Mutations in a minibinder against a Myxococcota protein-glutamate methylesterase/protein-glutamine glutaminase

The binder covers a mostly helical surface near the target's N-terminus, where hydrophobic side chains lie among arginines and acidic residues. All structures and binding outcomes described here are computed, and none has been measured.

Target sequence: MTRDRDIRVVVVDDSAFNRQTITSMLSGVGGVAVVGRAGDGNEGLRLALEREPDVITLDLEMPRMDGFTFLRILMRRRPTPVIVISSHARQENVFKALELGALDFIAKPTVTLSPELRAIEAELVDKVLRIGRLQRVSLTERVRPPEPAEPAADRAAPAAAEPDAPLRVACIGASTGGPPALKQVLGALPAGLPIAVLVSQHMPAGFTAAFAERLDAACALDVREARSGDRVRAGRVLVAPGGASLAVERNPDGGVRVRVEAVDDTERAWGRAPRYLPSIDRMMQTAAAVVGGDVLGIVLTGMGDDGADGVRAIRRAGGATVAEAQETAVIFGMPEEAIRTGAVDEVLPLSRIADRIVRHARARR

Starting binder, 80 residues: MEWDEDEVREAMRFVRRWIKSLKERGESENFEENIEIFEDIAEEMSEFFKKNGTDRDLKEKFEELLREIREVKEEFERKR

Predicted starting complex, target first:
């Protein structure tokens, strides 16, 4: 039968209660079938190889090293979309799992039942439905290290800054598959680059500080989670806090700063219930209005259409716009919607985006 | 994809548990695939030992694991 067949899910969780709860949430959904349940990584791997699921849910509250070994083997032998489920107490493990090939994650409340389980159910079901249709080839391409392109600038680490150069800004938006993509792009930027970077990665509240610390350790630029009042200046990467949005402002003295906007007003203003924050559109629109033609807007992998209005605003302000190419985007959703606006100047594979940022930082007229 | 020492230690435990499970279940339809997985992981861990300083106890445990994998493979091939 070739009707839209059920998305086949394997659930991996060492708690019998959690395993049953996740199974119950997924089994109540048309188009989803739980085809295996595992209490550890060995059983999880066996089921993944035998049952060939479309999606695996992996709880990181079990011994984390078992989950990491599971991921390494799975991604080498039979790459399968993995959604990690983890608490705030384990957030560093989430980022390690994403680097090992996990596709996305869900932040769960405490281990006890609570009213918040319904909010997690909706997110879990949505991600399973959207992610369960991914092709394995896209996952394999995601983990391959890119070959460096020819250096875009031959003055890597120039000692002299351009006097009176305008503030140049790159605004990067991402969702599903974003954290590894951002690490690859930002980690490839050379020291001393005369550009400010603003990042909006769809991510729950409480996770972006650890994400920024992880990026900071891998990058030549200074990376931090943004606070209201932080200056937008060359050599600094500001990461929008999860659960909020980043707006760009000009100070009376002519400087450029960010403001962290409250999440509940932003969510209510979207008309339909927004699924993810920080808003990429808000960051890009305000950057375009404040910085103008010196903005480079970049839309990477993710679900939905956040960033589409942002690239329109940047283009109208005379800035440049880039979308990640289909061959490297884990989810070619946000990049595709950005391209459909007609406001994207270039479509680039992930491996070329750092060089494009360098060219923007060093461009002359 | 770099390995660190903690990951190598866990991977060795993971593989040993899996070998034990295979022996207890007896012959399975996926036995050849399981052996290939063990060999692939062992090759990756070998790269860790080439690049990093040697923890002698860890390297000895790794070499024991390699022998276990070879024995399981030989046992499977004999039954074929």
């Amino acid at each position: 039968m070739t009707r839209d067949r059920d998305i086949r899910v394997v659930v991996v969780d060492d708690s019998a209660f959690n395993r049953q709860t996740i199974t119950s949430m997924l089994s109540g959904v048309g188009g989803v079938a739980v085809v295996g349940r595992a209490g550890d990584g060995n059983e999880g791997l066996r089921l993944a190889l035998e049952r060939e699921p479309d999606v695996i849910t992996l709880d990181l509250e079990m011994p984390r090293m078992d989950g990491f070994t599971f991921l390494r083997i799975l991604m080498r032998r039979r790459p399968t979309p993995v959604i990690v489920i983890s608490s705030h107490a384990r957030q560093e493990n989430v980022f390690k799992a994403l680097e090992l090939g996990a596709l996305d994650f869900i932040a769960k409340p405490t281990v006890t039942l609570s009213p918040e389980l319904r909010a997690i159910e909706a997110e879990l079901v949505d991600k399973v439905l959207r992610i369960g249709r991914l092709q394995r080839v896209s996952l394999t391409e995601r983990v391959r290290p890119p070959e460096p392109a020819e250096p875009a600038a031959d003055r890597a680490a120039p000692a002299a800054a351009e006097p009176d150069a305008p503030l140049r800004v790159a605004c990067i938006g991402a969702s599903t598959g974003g954290p590894p993509a951002l690490k690859q792009v930002l980690g490839a930027l050379p020291a001393g680059l005369p550009i400010a970077v603003l990042v909006s990665q769809h991510m729950p509240a409480g996770f972006t500080a650890a994400f920024a610390e992880r990026l900071d350790a891998a990058c030549a630029l200074d990376v931090r989670e943004a606070r209201s009042g932080d200056r937008v200046r060359a050599g600094r990467v500001l990461v929008a806090p999860g659960g909020a949005s980043l707006a760009v402002e000009r100070n009376p003295d002519g400087g450029v700063r960010v403001r962290v906007e409250a999440v509940d007003d932003t969510e209510r203003a979207w008309g339909r219930a927004p699924r993810y924050l920080p808003s990429i559109d808000r960051m890009m629109q305000t950057a375009a209005a404040v910085v103008g033609g010196d903005v480079l807007g970049i839309v990477l992998t993710g679900m939905g259409d956040d960033g589409a209005d942002g690239v329109r605003a940047i283009r109208r302000a005379g800035g440049a716009t880039v979308a990640e190419a289909q061959e490297t985007a884990v989810i070619f959703g946000m990049p595709e919607e950005a391209i459909r606006t007609g406001a994207v100047d270039e479509v680039l594979p992930l491996s070329r985006i750092a060089d494009r940022i360098v060219r923007h930082a060093r461009a002359r007229r | 994809m770099e390995w660190d020492e903690d990951e190598v230690r866990e991977a060795m435990r993971f593989v040993r548990r899996w070998i034990k499970s295979l022996k207890e279940r007896g012959e399975s339809e996926n036995f050849e695939e399981n052996i290939e997985i063990f060999e692939d992981i062992a090759e990756e861990m070998s790269e860790f030992f080439k690049k990093n300083g040697t923890d002698r106890d860890l390297k000895e445990k790794f070499e024991e694991l390699l022998r276990e994998i070879r024995e399981v493979k030989e046992e499977f091939e004999r039954k074929r």

Initially, the binder's first helix sets F14 against target G41, N42, L45, D66, T69, F70 and I73, and its second helix faces target I73, R76 and R77. Each trial is compared with the parent sequence, the best design up to that point. Mutations always refer to the binder.

Trial 1. Predicted affinity for the E10->T, E33->F variant stays about the same. T10 removes a negative charge near target D66 but gives up packing on target M65 and D66. F33 rests on target L45, R46 and L49, where the glutamate made little contact. The binder shifts, and F14 loses several contacts, so gains and losses may cancel. Neither mutation is kept.

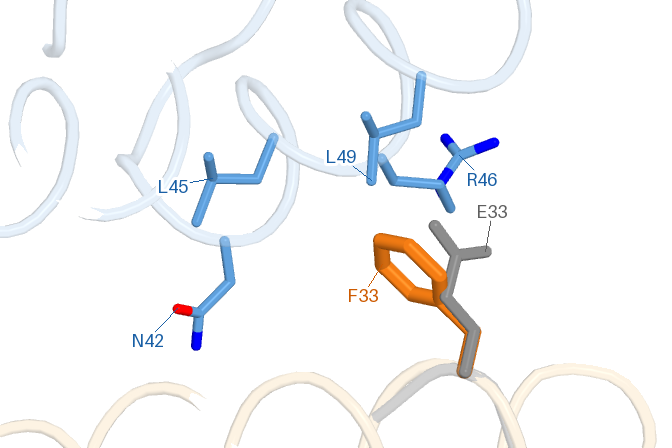
E33->F near target N42, L45, R46 and L49, with the old binder overlaid on the new pose; the old side chain is gray, the new one orange and target residues blue. These views use one predicted model apiece and draw its polar contacts as dashes; the text follows the consensus of the predictions, so the two can differ.

Trial 2. With F14->I and E44->L, the binder is predicted to grip the target far less well. Isoleucine replaces the broad ring in the first helix, and leucine cannot reproduce the salt bridge from E44 to target R76. Either loss could matter, but the model finds no reliable placement from which to judge. Both mutations are dropped.

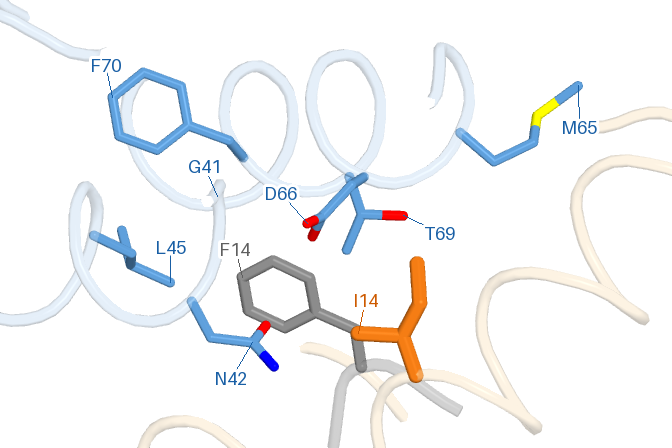
F14->I with target G41, N42, L45, D66, T69 and F70.

Trial 3. The variant carrying F14->W, E36->D and I37->F is expected to be a much weaker binder, and is discarded. In the parent sequence, E36 pairs with target R77 and I37 lies against it. Larger rings at 14 and 37 might crowd the interface, and aspartate has less reach, but the bound arrangement is too uncertain to tell.

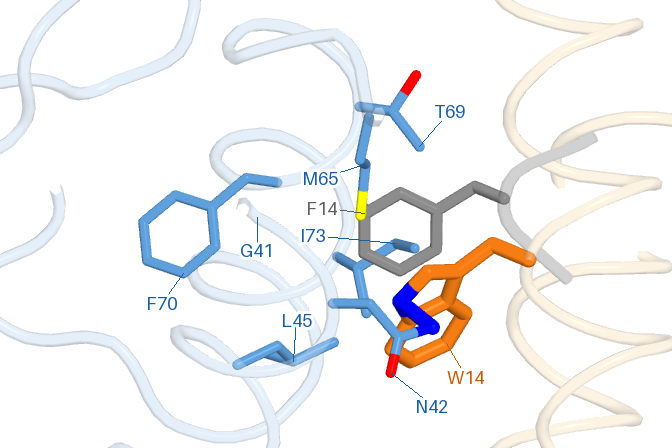
F14->W with target G41, N42, L45, T69, F70 and I73.

Trial 4. For M1->L with E10->N, the computed affinity improves on the parent sequence. M1 only grazed target R72, whereas L1 hydrogen-bonds to it through the backbone and packs on target L100. N10 keeps the contact with target M65 and adds hydrogen bonds to that residue's backbone and to target D66 and T69. A neutral amide plausibly suits this acidic spot better than glutamate, though either mutation may supply the gain. Both are carried forward.

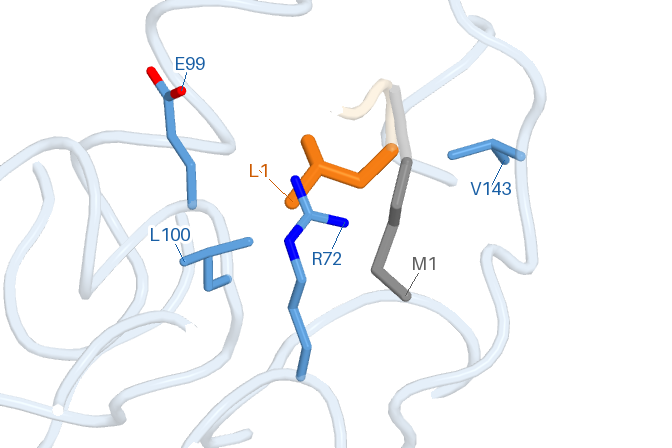
M1->L with target R72, E99 and L100.

Trial 5. With E2->P and I41->V, predicted binding goes up. The contacts offer no explanation: residue 2 retains its backbone hydrogen bond to target R72, and residue 41 still meets target I73. Proline may stiffen the N-terminal loop in a useful shape, but its effect is not tested alone. Both mutations join the parent sequence.

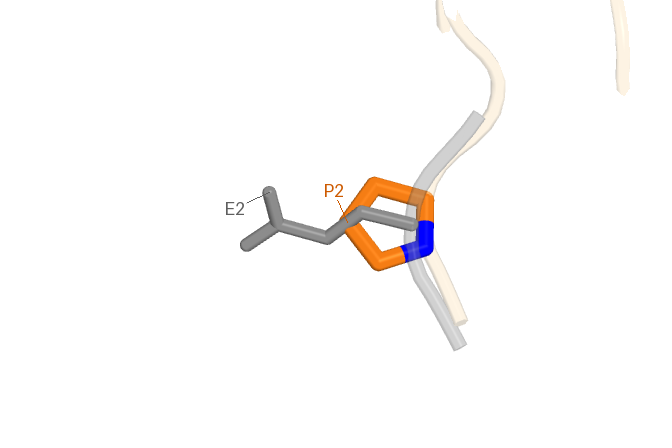
E2->P, with no target residue close enough to be drawn.

Trial 6. Together, R13->D, W18->F and R25->E are predicted to make a looser binder. D13 just brushes target R64, while R13 had no steady partner. F18 contacts target N42 and R46 in place of the tryptophan's contact with target L45. E25 converts a like-charge approach to target R46 into a salt bridge, which looks favorable, yet the combination is not retained.

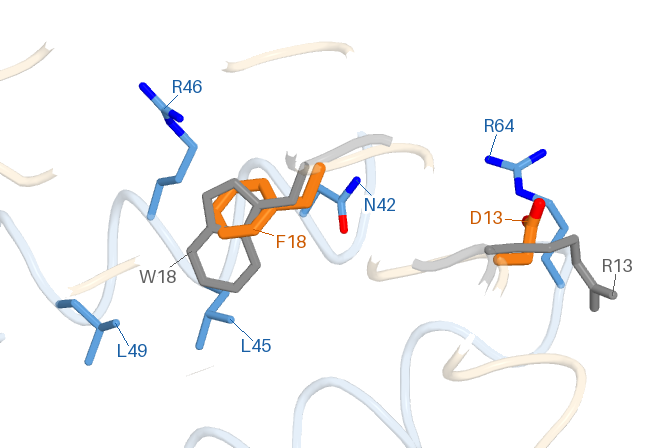
W18->F and R13->D with target N42, L45, R46, L49 and R64.

Trial 7. Modelled affinity for the N10->V, I37->V variant goes down. V10 touches target D66, but its side chain cannot form the asparagine's hydrogen bonds to target M65 and T69. Since V37 still packs on target R77, the lost polar contacts are the more evident explanation. The parent sequence is unchanged.

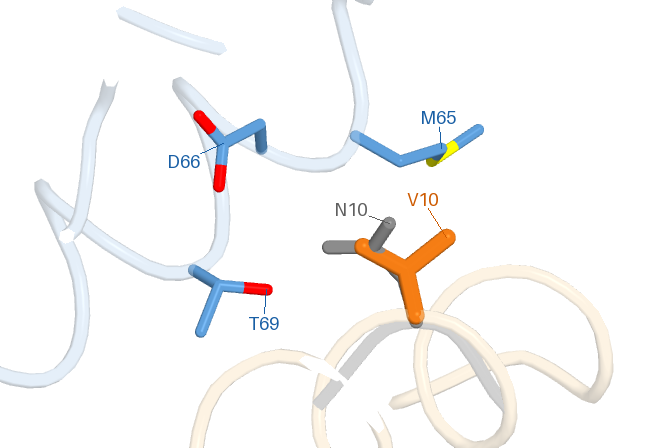
N10->V with target M65, D66 and T69.

Trial 8. With W18->F and R25->E, the binder's predicted hold on the target weakens. F18 lies against target N42, L45 and R46, and E25 again pairs with target R46. The decline in trial 6 therefore recurs without R13->D, and the contacts do not account for it. The pair is set aside.

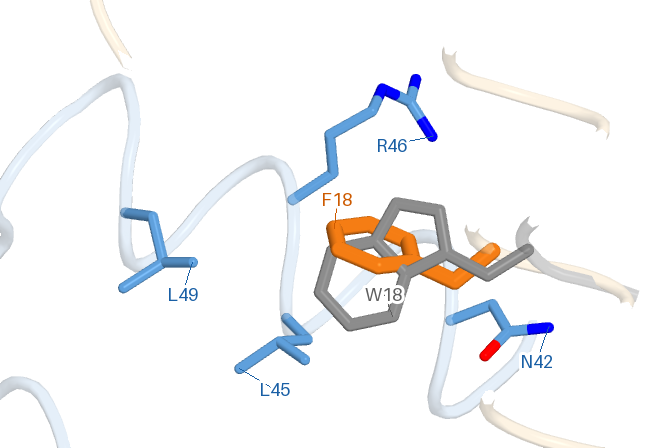
W18->F with target N42, L45, R46 and L49.

Trial 9. The variant with L1->M, P2->E and R25->H is modelled as a weaker binder. The two reversions preserve the backbone hydrogen bonds to target R72, and M1 contacts target K96 and L100. H25 leaves the vicinity of target R46 without finding another partner, while binder D4 loses a salt bridge to target K96. The result fits a benefit from L1 or P2, although H25 could be responsible. None is adopted.

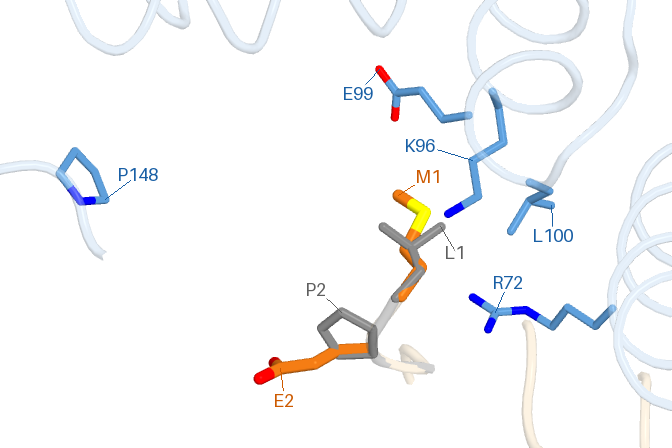
L1->M and P2->E with target R72, K96, E99 and L100.

Trial 10. For R9->E with W18->F, the prediction is a decline from the parent sequence. Residue 9 has no lasting target contact in either form. F18 packs on target N42, L45 and R46 and makes a backbone hydrogen bond to N42, while binder R25 gains a salt bridge to target E50. These added contacts leave the decline unexplained, and neither mutation is kept.

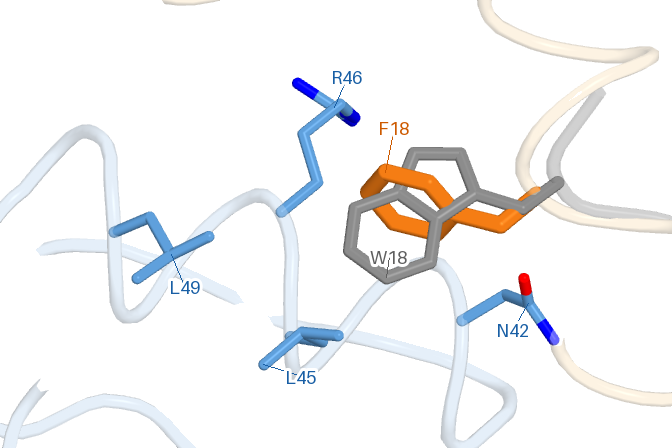
W18->F beside target N42, L45, R46 and L49.

Trial 11. With F14->L, I37->D and D40->Y, expected binding falls sharply. Of the phenylalanine's many partners, L14 retains only target D66 and T69. D37 takes over the salt bridge to target R77 from binder D40, and Y40 lies on target I73 and R76. The binder moves, breaking the salt bridges from its R17 and E44 to target D66 and R76. Losing the ring may loosen the whole arrangement, though all three mutations could contribute. The variant is discarded.

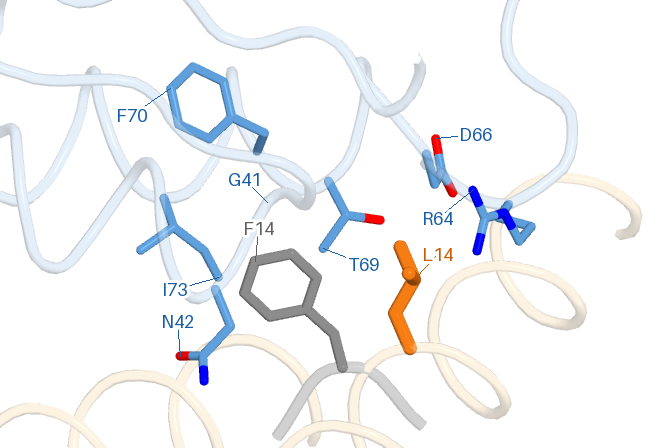
F14->L with target G41, N42, D66, T69, F70 and I73.

Trial 12. D6->E, F14->A and E44->Q together are expected to loosen binding. E6 loses the aspartate's contact with target M65, A14 makes no steady contact, and Q44 touches target R76 without a salt bridge. The binder shifts, and its I37 and D40 release target R77. This decline is milder than with the other replacements of F14, but the accompanying mutations differ, so it does not show that alanine fits better. Nothing is carried forward.

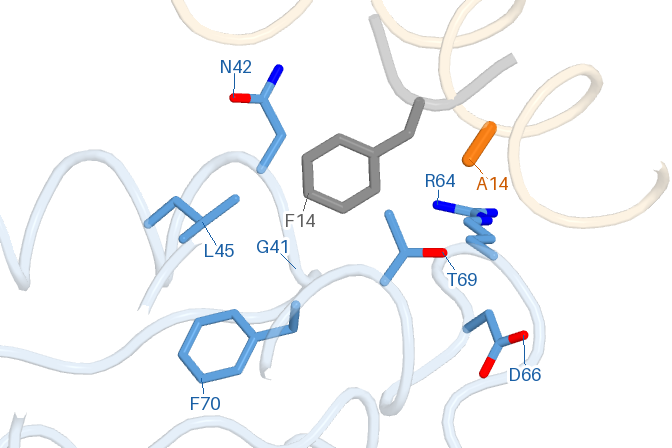
F14->A with target G41, N42, L45, D66, T69 and F70.

Trial 13. Predicted affinity for the N10->L, R25->Q variant drops steeply. L10 scarcely reaches target M65 and T69 and loses the hydrogen bonds to both. Q25 removes the positive charge near target R46 but forms no steady contact. As in trial 7, the result suggests that a hydrophobic residue is a poor substitute for N10. The parent sequence stands.

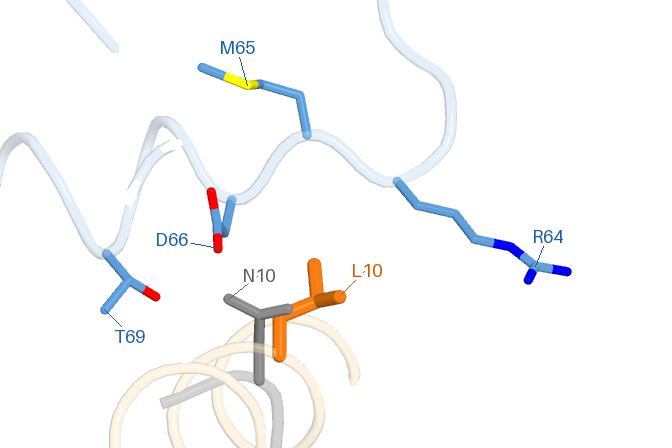
N10->L with target R64, M65, D66 and T69.

Trial 14. With W3->E and R17->H, the modelled grip is far weaker. E3 trades the tryptophan's packing on target R72 for a salt bridge to target K96. Binder L1 and P2 also lose their hydrogen bonds to R72, and L1 leaves target L100, suggesting that W3 holds the loop in place. H17 gives up the salt bridge to target D66, which may add to the loss. Both mutations are dropped.

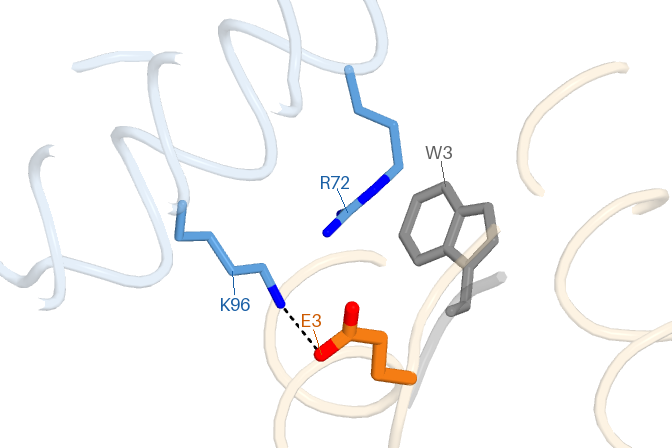
W3->E with target R72 and K96.

Trial 15. The variant combining W18->F, S21->A and N34->A is predicted to be a stronger binder. F18 makes the same contacts as in trial 10, A21 has no steady target contact, and A34 only skims target L49. Binder N30 and E33 now pack on L49. Because F18 also appears in three weaker variants, its benefit, if any, seems to depend on context. The alanines may stabilize the helices or let them settle closer to the target. All three mutations are kept.

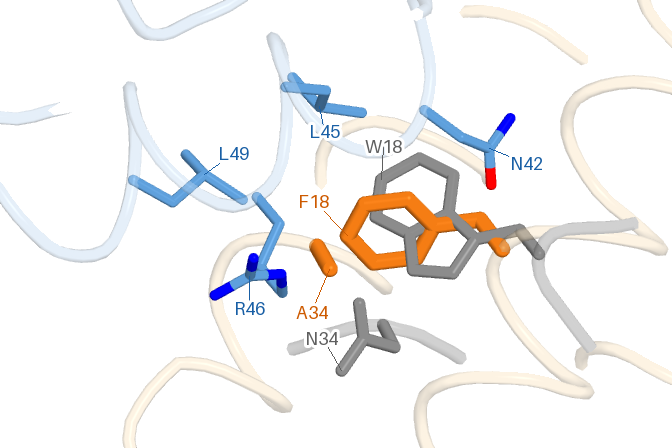
W18->F and N34->A with target N42, L45, R46 and L49.

The best design overall comes from trial 15 and combines M1->L, E2->P, E10->N, W18->F, S21->A, N34->A and I41->V. It is predicted to bind far better than the starting design, with a confidently modelled interface.

Final binder: LPWDEDEVRNAMRFVRRFIKALKERGESENFEEAIEIFEDVAEEMSEFFKKNGTDRDLKEKFEELLREIREVKEEFERKR

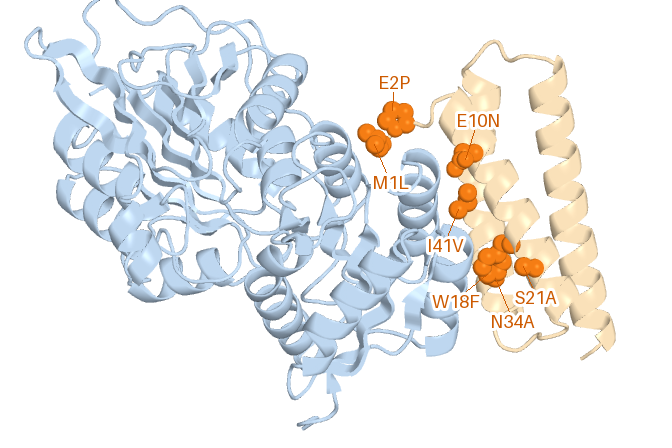
The final complex, with the target pale blue, the binder pale orange and side chains that differ from the start as orange spheres.

The predictions favor a binder built around phenylalanine at position 14, against target G41, N42, L45, T69, F70 and I73, and asparagine at 10, hydrogen-bonding to target T69 and the M65 backbone. At the N-terminus, they favor L1 on target L100 and a P2-W3 segment along target R72, with E7 pairing with target R72 and K96. The second helix is best modelled with aliphatic residues at 37 and 41 over target I73, and acids at 36, 40 and 44 facing target R76 and R77. R17 supplies a salt bridge to target D40 in the final model, and F18 is favored only in the company of A21 and A34.

Changes to avoid, each tested only alongside others, include replacing F14, putting a hydrophobic residue at 10, and removing W3, R17 or the charge at 44. The predictions also favor keeping R25, which pairs with target E50 in the final model despite lying near target R46. On this surface, an added salt bridge or extra packing does not reliably raise predicted affinity.